The starting design is a 79-residue helical minibinder against a DUF296 domain-containing protein from Oscillospiraceae. Every structure and every effect on binding described here comes from computation rather than measurement.

Target sequence: MEYRRFDDKIYVRLDKDDEVIGALTEVCAKENLTIAQIQGIGGCESVTVGVFDGEKKVYNEKTVEGLLEMTSLDGNLTYYEGKPYLHLHAAFAYREDGEIKLLSGHLLKAVIGLTGEIVITPANGKIGRKFIEELGIRVWDFS

Starting design: MSGHTEEEVIEAYREFLGKPPEEMLRRVRRAAREARGDVERAVELVREAFKDFYGHVSEQLIEQFKERLERRIRERLRQ

Here is the predicted structure of the unmutated complex.
């Protein structure tokens, strides 16, 4: 992994075997970021996404291994209980039995198999998170 | 001949969960040492460290990490 700051943005190149969430957590910590927008693309070798089940309040998870195109990565850096918290969603395309398949959801793991090209756009300020029991999720907290 | 080595825990983590950040690597190494060769305890301590560091944890990912660790131990014991 290597990164450079240009103007108000940080450009991150992820390399083979880098895991997206861990790598971005490291960059955010080293740069002392408080809030940020995150956007990127890349090529992965193993990914896991979840889709929230609102009735059971859990994620239904799916893992795909092999070559995948990360066609979108979107999310944000905020704080939860005094710690940085990355909330990321992603979309992937992959080949299976000669067909192009899609997988998308809440990102739980993405291991880079080729390269990742990610932009972090920091801002000044602080946004927390609070748990909403009726929904079973953590939402932004501006207090 | 039971139990894990510290390196087996780290390599199983890398193999399935990817390259950890430096702080997470320290936590995984500590978990492996504190478990003292008890595989179930090592997996539980890694699960707790993962949840504390990332703010959430996938039980499916932790189970697959456990399978990779157990496979590495079996392969060592066959050599």
């Amino acid at each position: 992994m290597e990164y450079r700051r240009f103007d108000d943005k940080i450009y991150v190149r992820l390399d083979k075997d880098d895991e997206v969430i861990g790598a971005l957590t490291e960059v955010c910590a080293k740069e002392n970021l408080t809030i940020a927008q995150i956007q990127g693309i890349g090529g992965c070798e193993s990914v896991t996404v979840g889709v929230f089940d609102g009735e059971k309040k859990v994620y239904n998870e799916k893992t795909v291994e092999g070559l995948l195109e990360m066609t979108s990565l979107d999310g944000n850096l905020t704080y939860y209980e005094g710690k940085p918290y990355l909330h990321l969603h992603a979309a992937f395309a992959y080949r299976e039995d000669g067909e192009i398949k899609l997988l998308s959801g809440h990102l739980l793991k993405a291991v880079i198999g080729l390269t990742g090209e990610i932009v972090i756009t920091p801002a000044n300020g602080k946004i927390g998170r609070k748990f909403i029991e009726e929904l079973g999720i953590r939402v932004w907290d501006f207090s | 001949m039971s139990g894990h080595t510290e390196e087996e825990v780290i390599e199983a983590y890398r193999e399935f969960l990817g390259k950890p950040p430096e702080e997470m690597l320290r936590r995984v190494r500590r978990a492996a040492r504190e478990a003292r060769g008890d595989v179930e305890r090592a997996v539980e301590l890694v699960r707790e460290a993962f949840k504390d560091f990332y703010g959430h944890v996938s039980e499916q990912l932790i189970e697959q990490f456990k399978e990779r660790l157990e496979r590495r131990i079996r392969e060592r014991l066959r050599q």

On the binder's third helix, Phe53 rests against target Thr25, Tyr54 covers target Ile21 and Gly22, and Asp52 forms a salt bridge with target Lys83. In the binder's loops, Pro21 meets target Gly22 and Glu26, Ser58 hydrogen-bonds to target Glu61, and the backbones of Lys19 and Gly55 bond to target Asp17 and Arg138, respectively.

The fourth helix lies against the target's strands: Gln60 touches target Glu61, Leu61 sits among target Thr48, Leu108 and Lys109, and Arg68 pairs with target Glu65. Phe16, in the first helix, adds a backbone hydrogen bond to target Lys109. All substitutions are in the binder, and each mutant is built on and compared with the current lead, initially this design.

## Mutant 1: F53Y and S58Y

F53Y with S58Y gives a large predicted loss. The mutant cannot be placed reliably on the target, so its contacts are unknown. Tyr53 adds a hydroxyl to the ring that met target Thr25, while Tyr58 puts a bulky ring where serine bonded to target Glu61. Crowding at either site could be responsible.

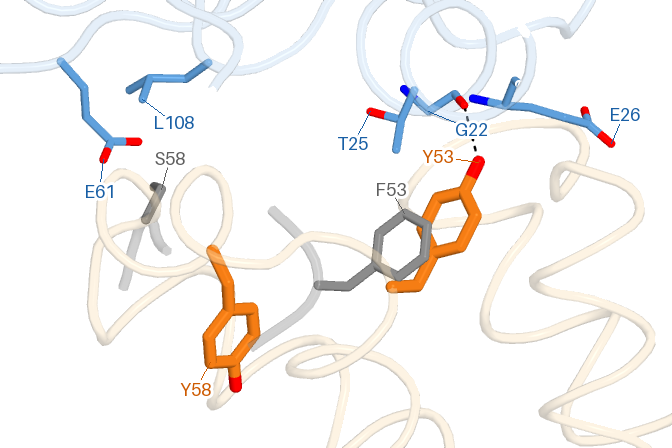
F53Y and S58Y near target Thr25 and Glu61, with old side chains in gray, new ones in orange and target residues in blue. Only one of the repeated predictions is pictured each time, with dashes for its possible hydrogen bonds; only those that persist from model to model count as bonds in the text.

## Mutant 2: F53Q and L61D

Together, F53Q and L61D are predicted to impair binding. No dependable bound arrangement emerges, but both replace hydrophobic packing residues with polar ones. Aspartate is costly to shield from water, so it may fit poorly beside target Leu108, even with target Lys109 nearby.

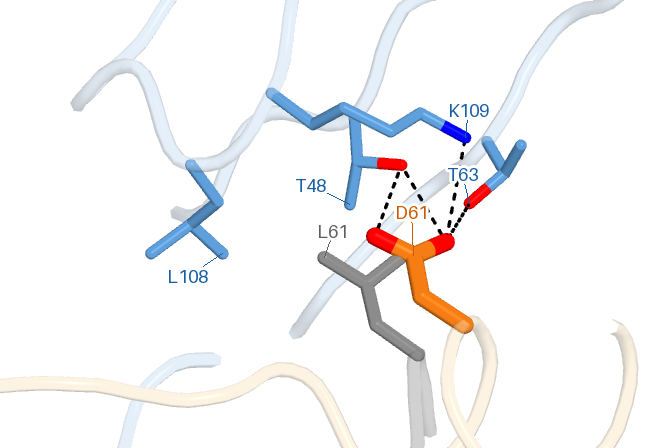
L61D with target Thr48, Thr63, Leu108 and Lys109.

## Mutant 3: E22R and G55L

With E22R and G55L, the modelled interaction gets much weaker. In the lead, binder Glu22 only grazes target Glu26, while the Gly55 backbone bonds to target Arg138. Glycine allows loop shapes that leucine resists, a possible cause, though the mutant's placement is uncertain and the charge reversal may also matter.

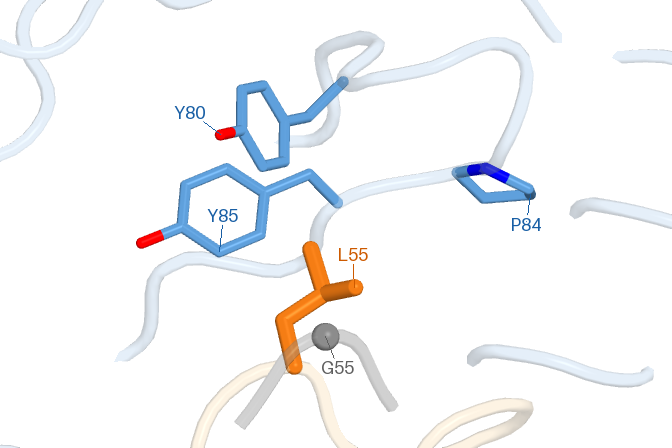
G55L with target Tyr80, Pro84 and Tyr85.

## Mutant 4: Y54N and S58N

The mutant carrying Y54N and S58N ranks far lower. It gives up the ring covering target Ile21 and Gly22 and alters the hydrogen-bond partner of target Glu61. Asparagine probably cannot replace that broad aromatic surface, but no trustworthy complex is available to show which change matters.

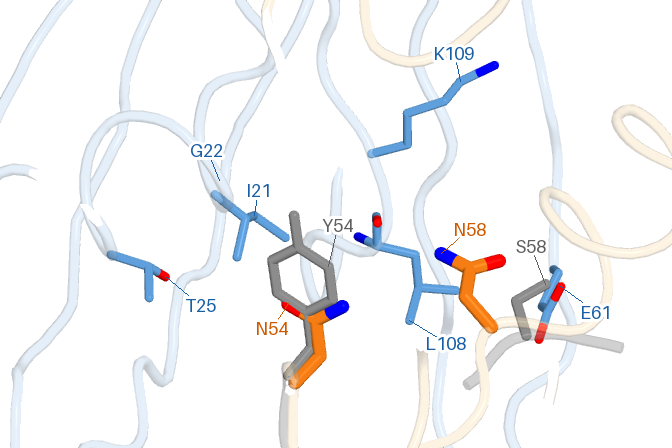
Y54N and S58N overlaid on the lead's pose, near target Ile21, Gly22 and Glu61.

## Mutant 5: L17Q and S58R

Combining L17Q and S58R is predicted to diminish binding sharply. Binder Leu17 only skims target Glu19, Lys109 and Val111. Arg58 could in principle pair with target Glu61, yet the mutant finds no convincing position. Arginine may be too long for serine's place, although Gln17 could share the blame.

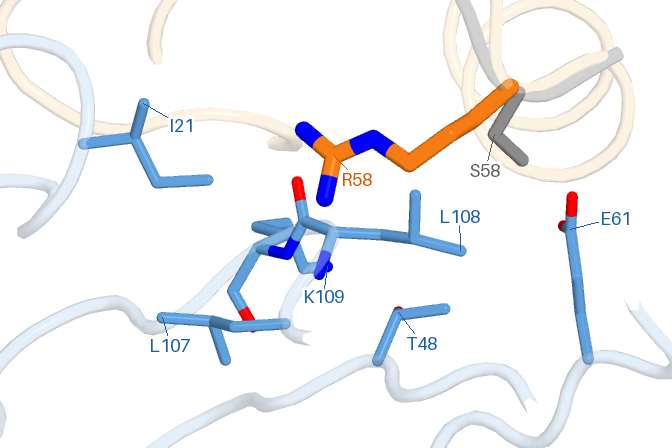
S58R overlaid on the lead's pose, near target Glu61, Leu108 and Lys109.

## Mutant 6: P21H

P21H alone produces a large predicted loss. Proline stiffens the binder loop and fits against target Gly22 and Glu26, where glycine's lack of a side chain permits a close approach. The histidine's contacts are unresolved, but it plausibly sacrifices both the compact fit and the rigidity.

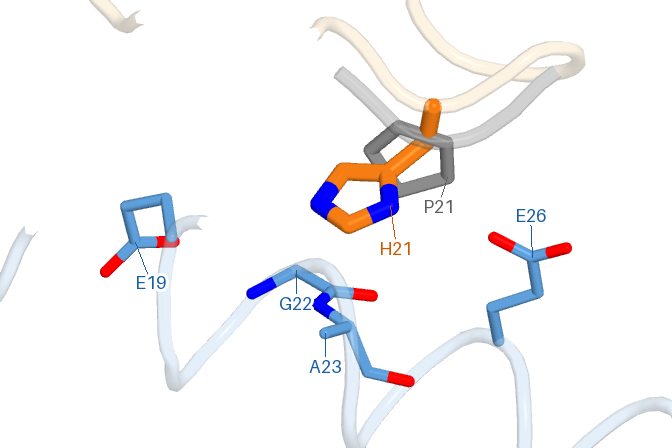
P21H with target Glu19, Gly22, Ala23 and Glu26.

## Mutant 7: G18Y and G55L

G18Y paired with G55L ranks far below the current lead. Binder Gly18 lies lightly against target Asp17, Glu19 and Val111, and Gly55 supplies the bond to target Arg138. Large side chains could distort either loop. Both mutants containing G55L lack a reliable docking position, though neither tests it alone.

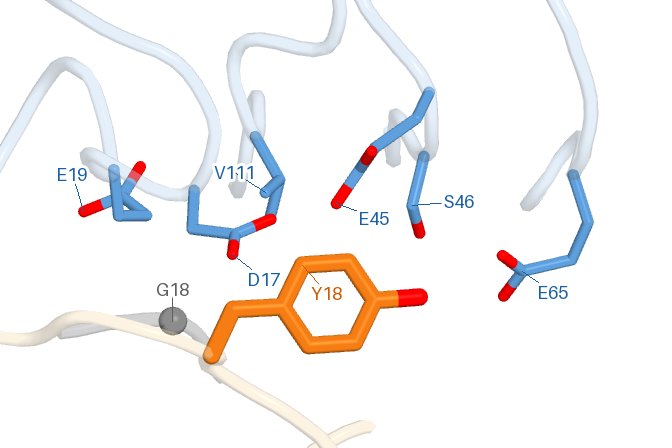
G18Y with target Asp17, Glu19 and Val111.

## Mutant 8: Q60N and L61K

Q60N and L61K greatly weaken the modelled interaction. Asn60 shortens the side chain that reached target Glu61, and Lys61 brings a positive charge to where leucine met target Leu108 and Lys109. Poorer packing and repulsion are reasonable guesses, with the bound geometry uncertain.

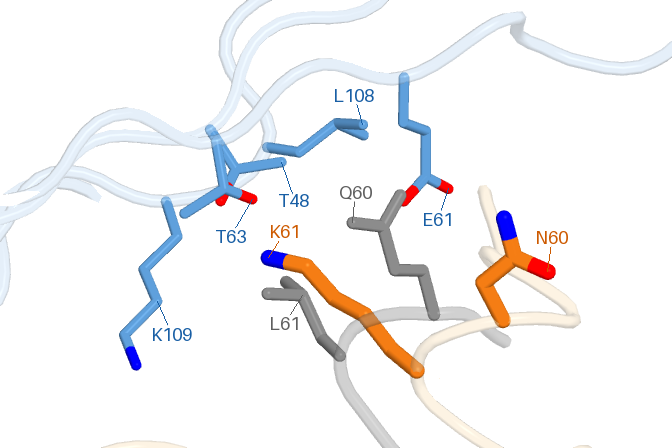
Q60N and L61K with target Thr48, Glu61, Leu108 and Lys109.

## Mutant 9: L17F

L17F leaves predicted binding about the same. Like leucine, phenylalanine makes only glancing contact with target Glu19, Lys109 and Val111, so the larger ring seems tolerated without adding much. The starting design remains the lead.

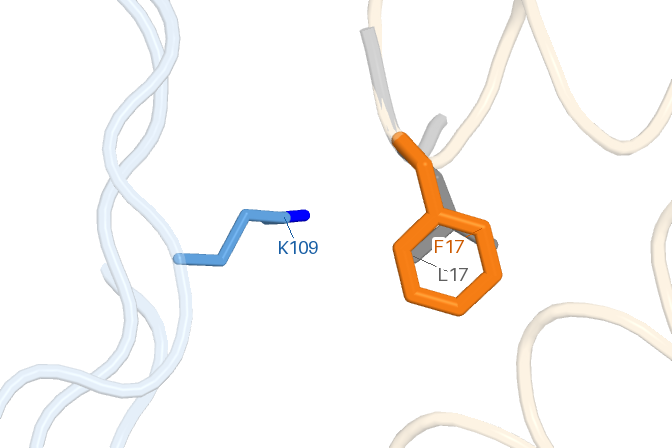
L17F beside target Lys109.

## Mutant 10: F16E

F16E is predicted to improve binding, and this mutant becomes the current lead. Glu16 keeps the backbone hydrogen bond to target Lys109, and its negative charge may suit that lysine, although no salt bridge appears. Elsewhere, binder Lys19 loses its backbone bond to target Asp17, Leu61 its contact with target Thr48, and Arg68 its salt bridge to target Glu65. The contacts alone therefore do not explain the gain.

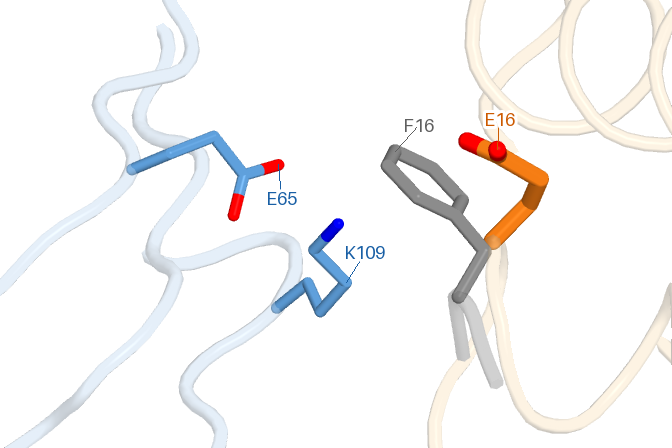
F16E with target Glu65 and Lys109.

## Mutant 11: L17F and Q64R

Adding L17F and Q64R brings a predicted gain, and both are carried forward. Binder Gln64 hardly reached target Thr63, whereas Arg64 lies against it and forms a salt bridge with target Glu65, despite approaching the like charge of target Lys109. Phe17 stays peripheral. Since L17F alone was neutral, arginine is the likelier contributor, though that test lacked Glu16.

Binder Glu16 now also forms a salt bridge with target Lys109, and Leu61 regains target Thr48. Binder Lys19 recovers its backbone bond to target Asp17 while giving up a salt bridge to target Asp18.

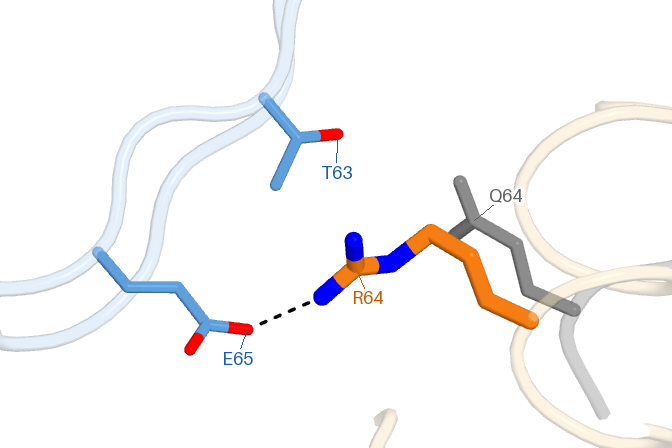
Q64R with target Thr63 and Glu65.

## Mutant 12: K19T and L61H

K19T with L61H is predicted to impair binding severely. Branched threonine might disturb the backbone bond to target Asp17, and histidine is flatter and more polar than the leucine nestled against target Thr48 and Lys109. The mutant has no well-defined placement, so both explanations remain open.

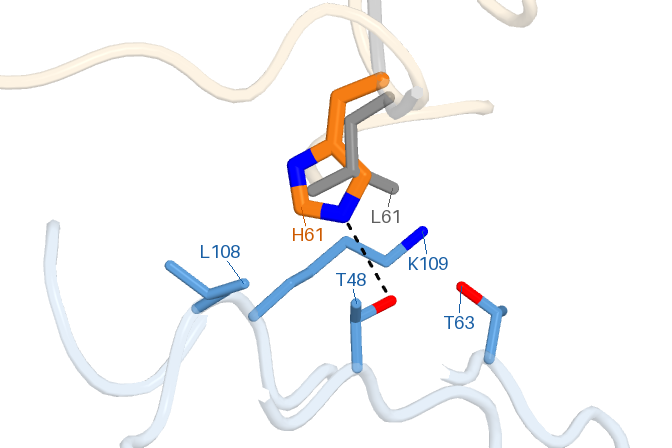
L61H with target Thr48, Thr63, Leu108 and Lys109.

## Mutant 13: R68L

R68L ranks about level with the current lead and is not kept. In this lead, Arg68 again pairs with target Glu65, while leucine makes no lasting contact. That bridge appears dispensable, perhaps because binder Arg64 already engages the same glutamate.

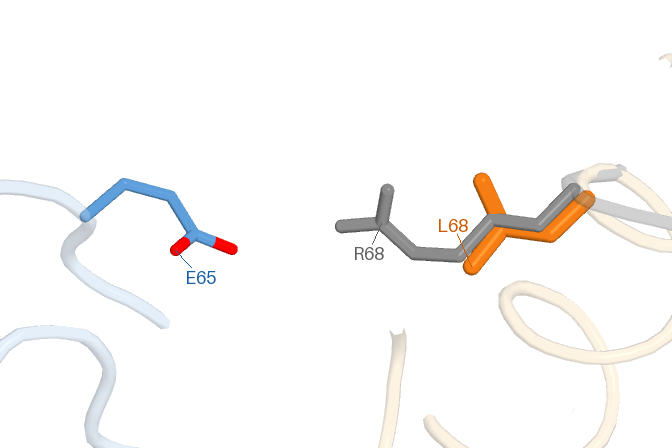
R68L beside target Glu65.

## Mutant 14: E16R and P21V

E16R and P21V together cause a large predicted loss. Arg16 puts a like charge where glutamate paired with target Lys109, and Val21 removes the proline lying against the target helix. Either could account for the result, but the new contacts cannot be assigned with confidence.

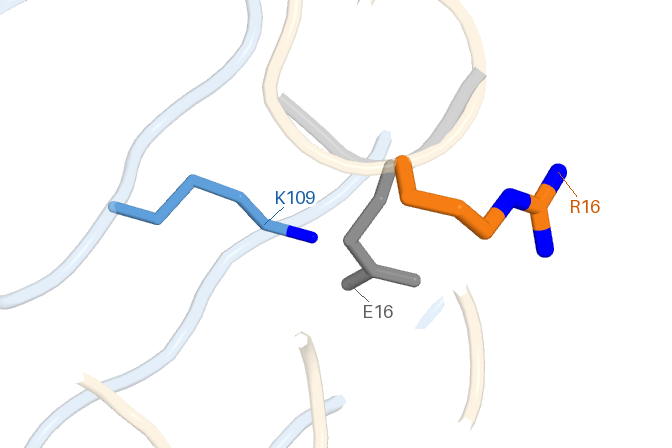
E16R beside target Lys109.

## Mutant 15: K51E and H56Y

With K51E and H56Y the modelled interaction gets stronger, and both join the current lead. Binder His56 only brushed target Tyr85 and Leu108. Tyr56 settles against target Ile21 and Leu108 and hydrogen-bonds to the Leu108 backbone, a natural role for an aromatic ring with a polar tip. Binder position 51 makes no persistent contact before or after, so the contacts point toward tyrosine, but the two effects are not separated.

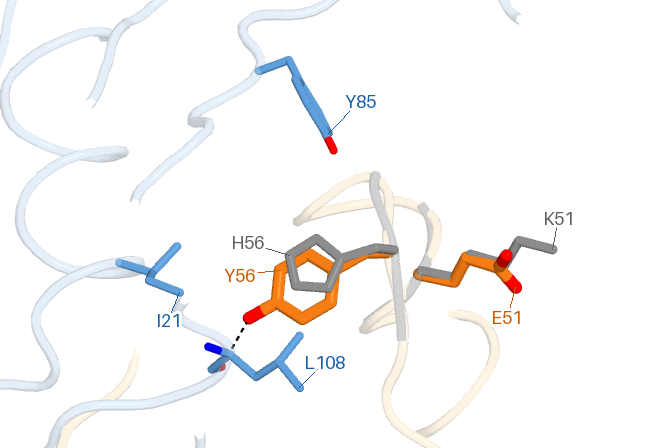
H56Y and K51E, with target Ile21, Tyr85 and Leu108.

## Mutant 16: V28I and S58D

V28I plus S58D ranks much lower. Neither residue at binder position 28 steadily touches the target. Asp58 contacts target Glu61 and Leu108, but serine's hydrogen bond gives way to two negative charges close together. Repulsion is the likely problem, though Ile28 could affect the binder's own fold.

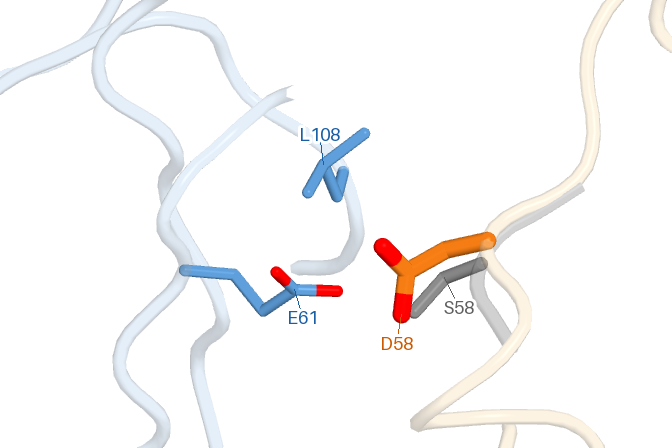
S58D with target Glu61 and Leu108.

## Mutant 17: F17M and S58K

F17M and S58K are predicted to diminish binding greatly. Methionine replaces a ring with only marginal target contacts, and lysine replaces the serine bonded to target Glu61. No credible complex results despite the complementary charge, suggesting that size matters at binder position 58, although Met17 cannot be excluded as a cause.

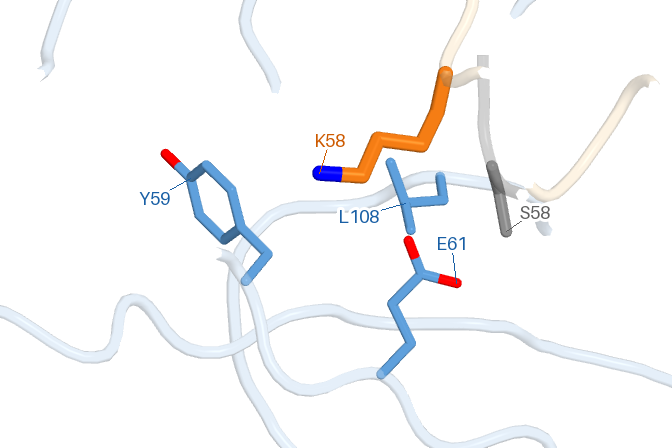
S58K with target Tyr59, Glu61 and Leu108.

## What the predictions favor

The best design overall is mutant 15, which carries F16E, L17F, K51E, H56Y and Q64R. It ranks far higher than the start, and its interface is predicted with confidence.

Final sequence: MSGHTEEEVIEAYREEFGKPPEEMLRRVRRAAREARGDVERAVELVREAFEDFYGYVSEQLIERFKERLERRIRERLRQ

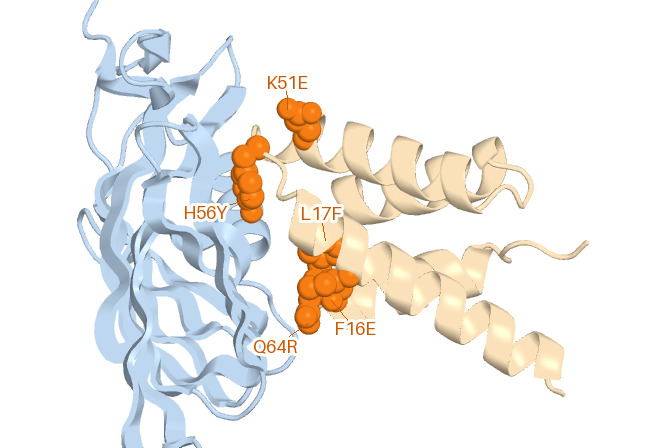
The whole final complex, with the target in pale blue, the binder in pale orange and side chains that differ from the start as orange spheres.

The predictions favor a binder that covers the target helix and the area around target Leu108 with rings and hydrophobic side chains: compact Pro21, aromatic Phe53, Tyr54 and Tyr56, and aliphatic Leu61. Around these they favor complementary charges, with Glu16 facing target Lys109 and Arg64 facing target Glu65. Binder Asp52 and Arg14 also pair with target Lys83 and Asp17, respectively, but their importance is untested. There is more freedom at binder position 17, which accepts leucine or phenylalanine, and at 68, which accepts arginine or leucine.

In the binder's loops, the predictions favor keeping Gly55 for its backbone bond to target Arg138 and Ser58 as a small hydrogen-bond donor to target Glu61. The changes to avoid are replacing Pro21, adding bulk at the loop glycines, putting large or charged residues at 58, and making 61 polar. Apart from P21H, those warnings rest on paired substitutions, so they are strongest at binder positions 58 and 61, where several different replacements all accompany predicted losses.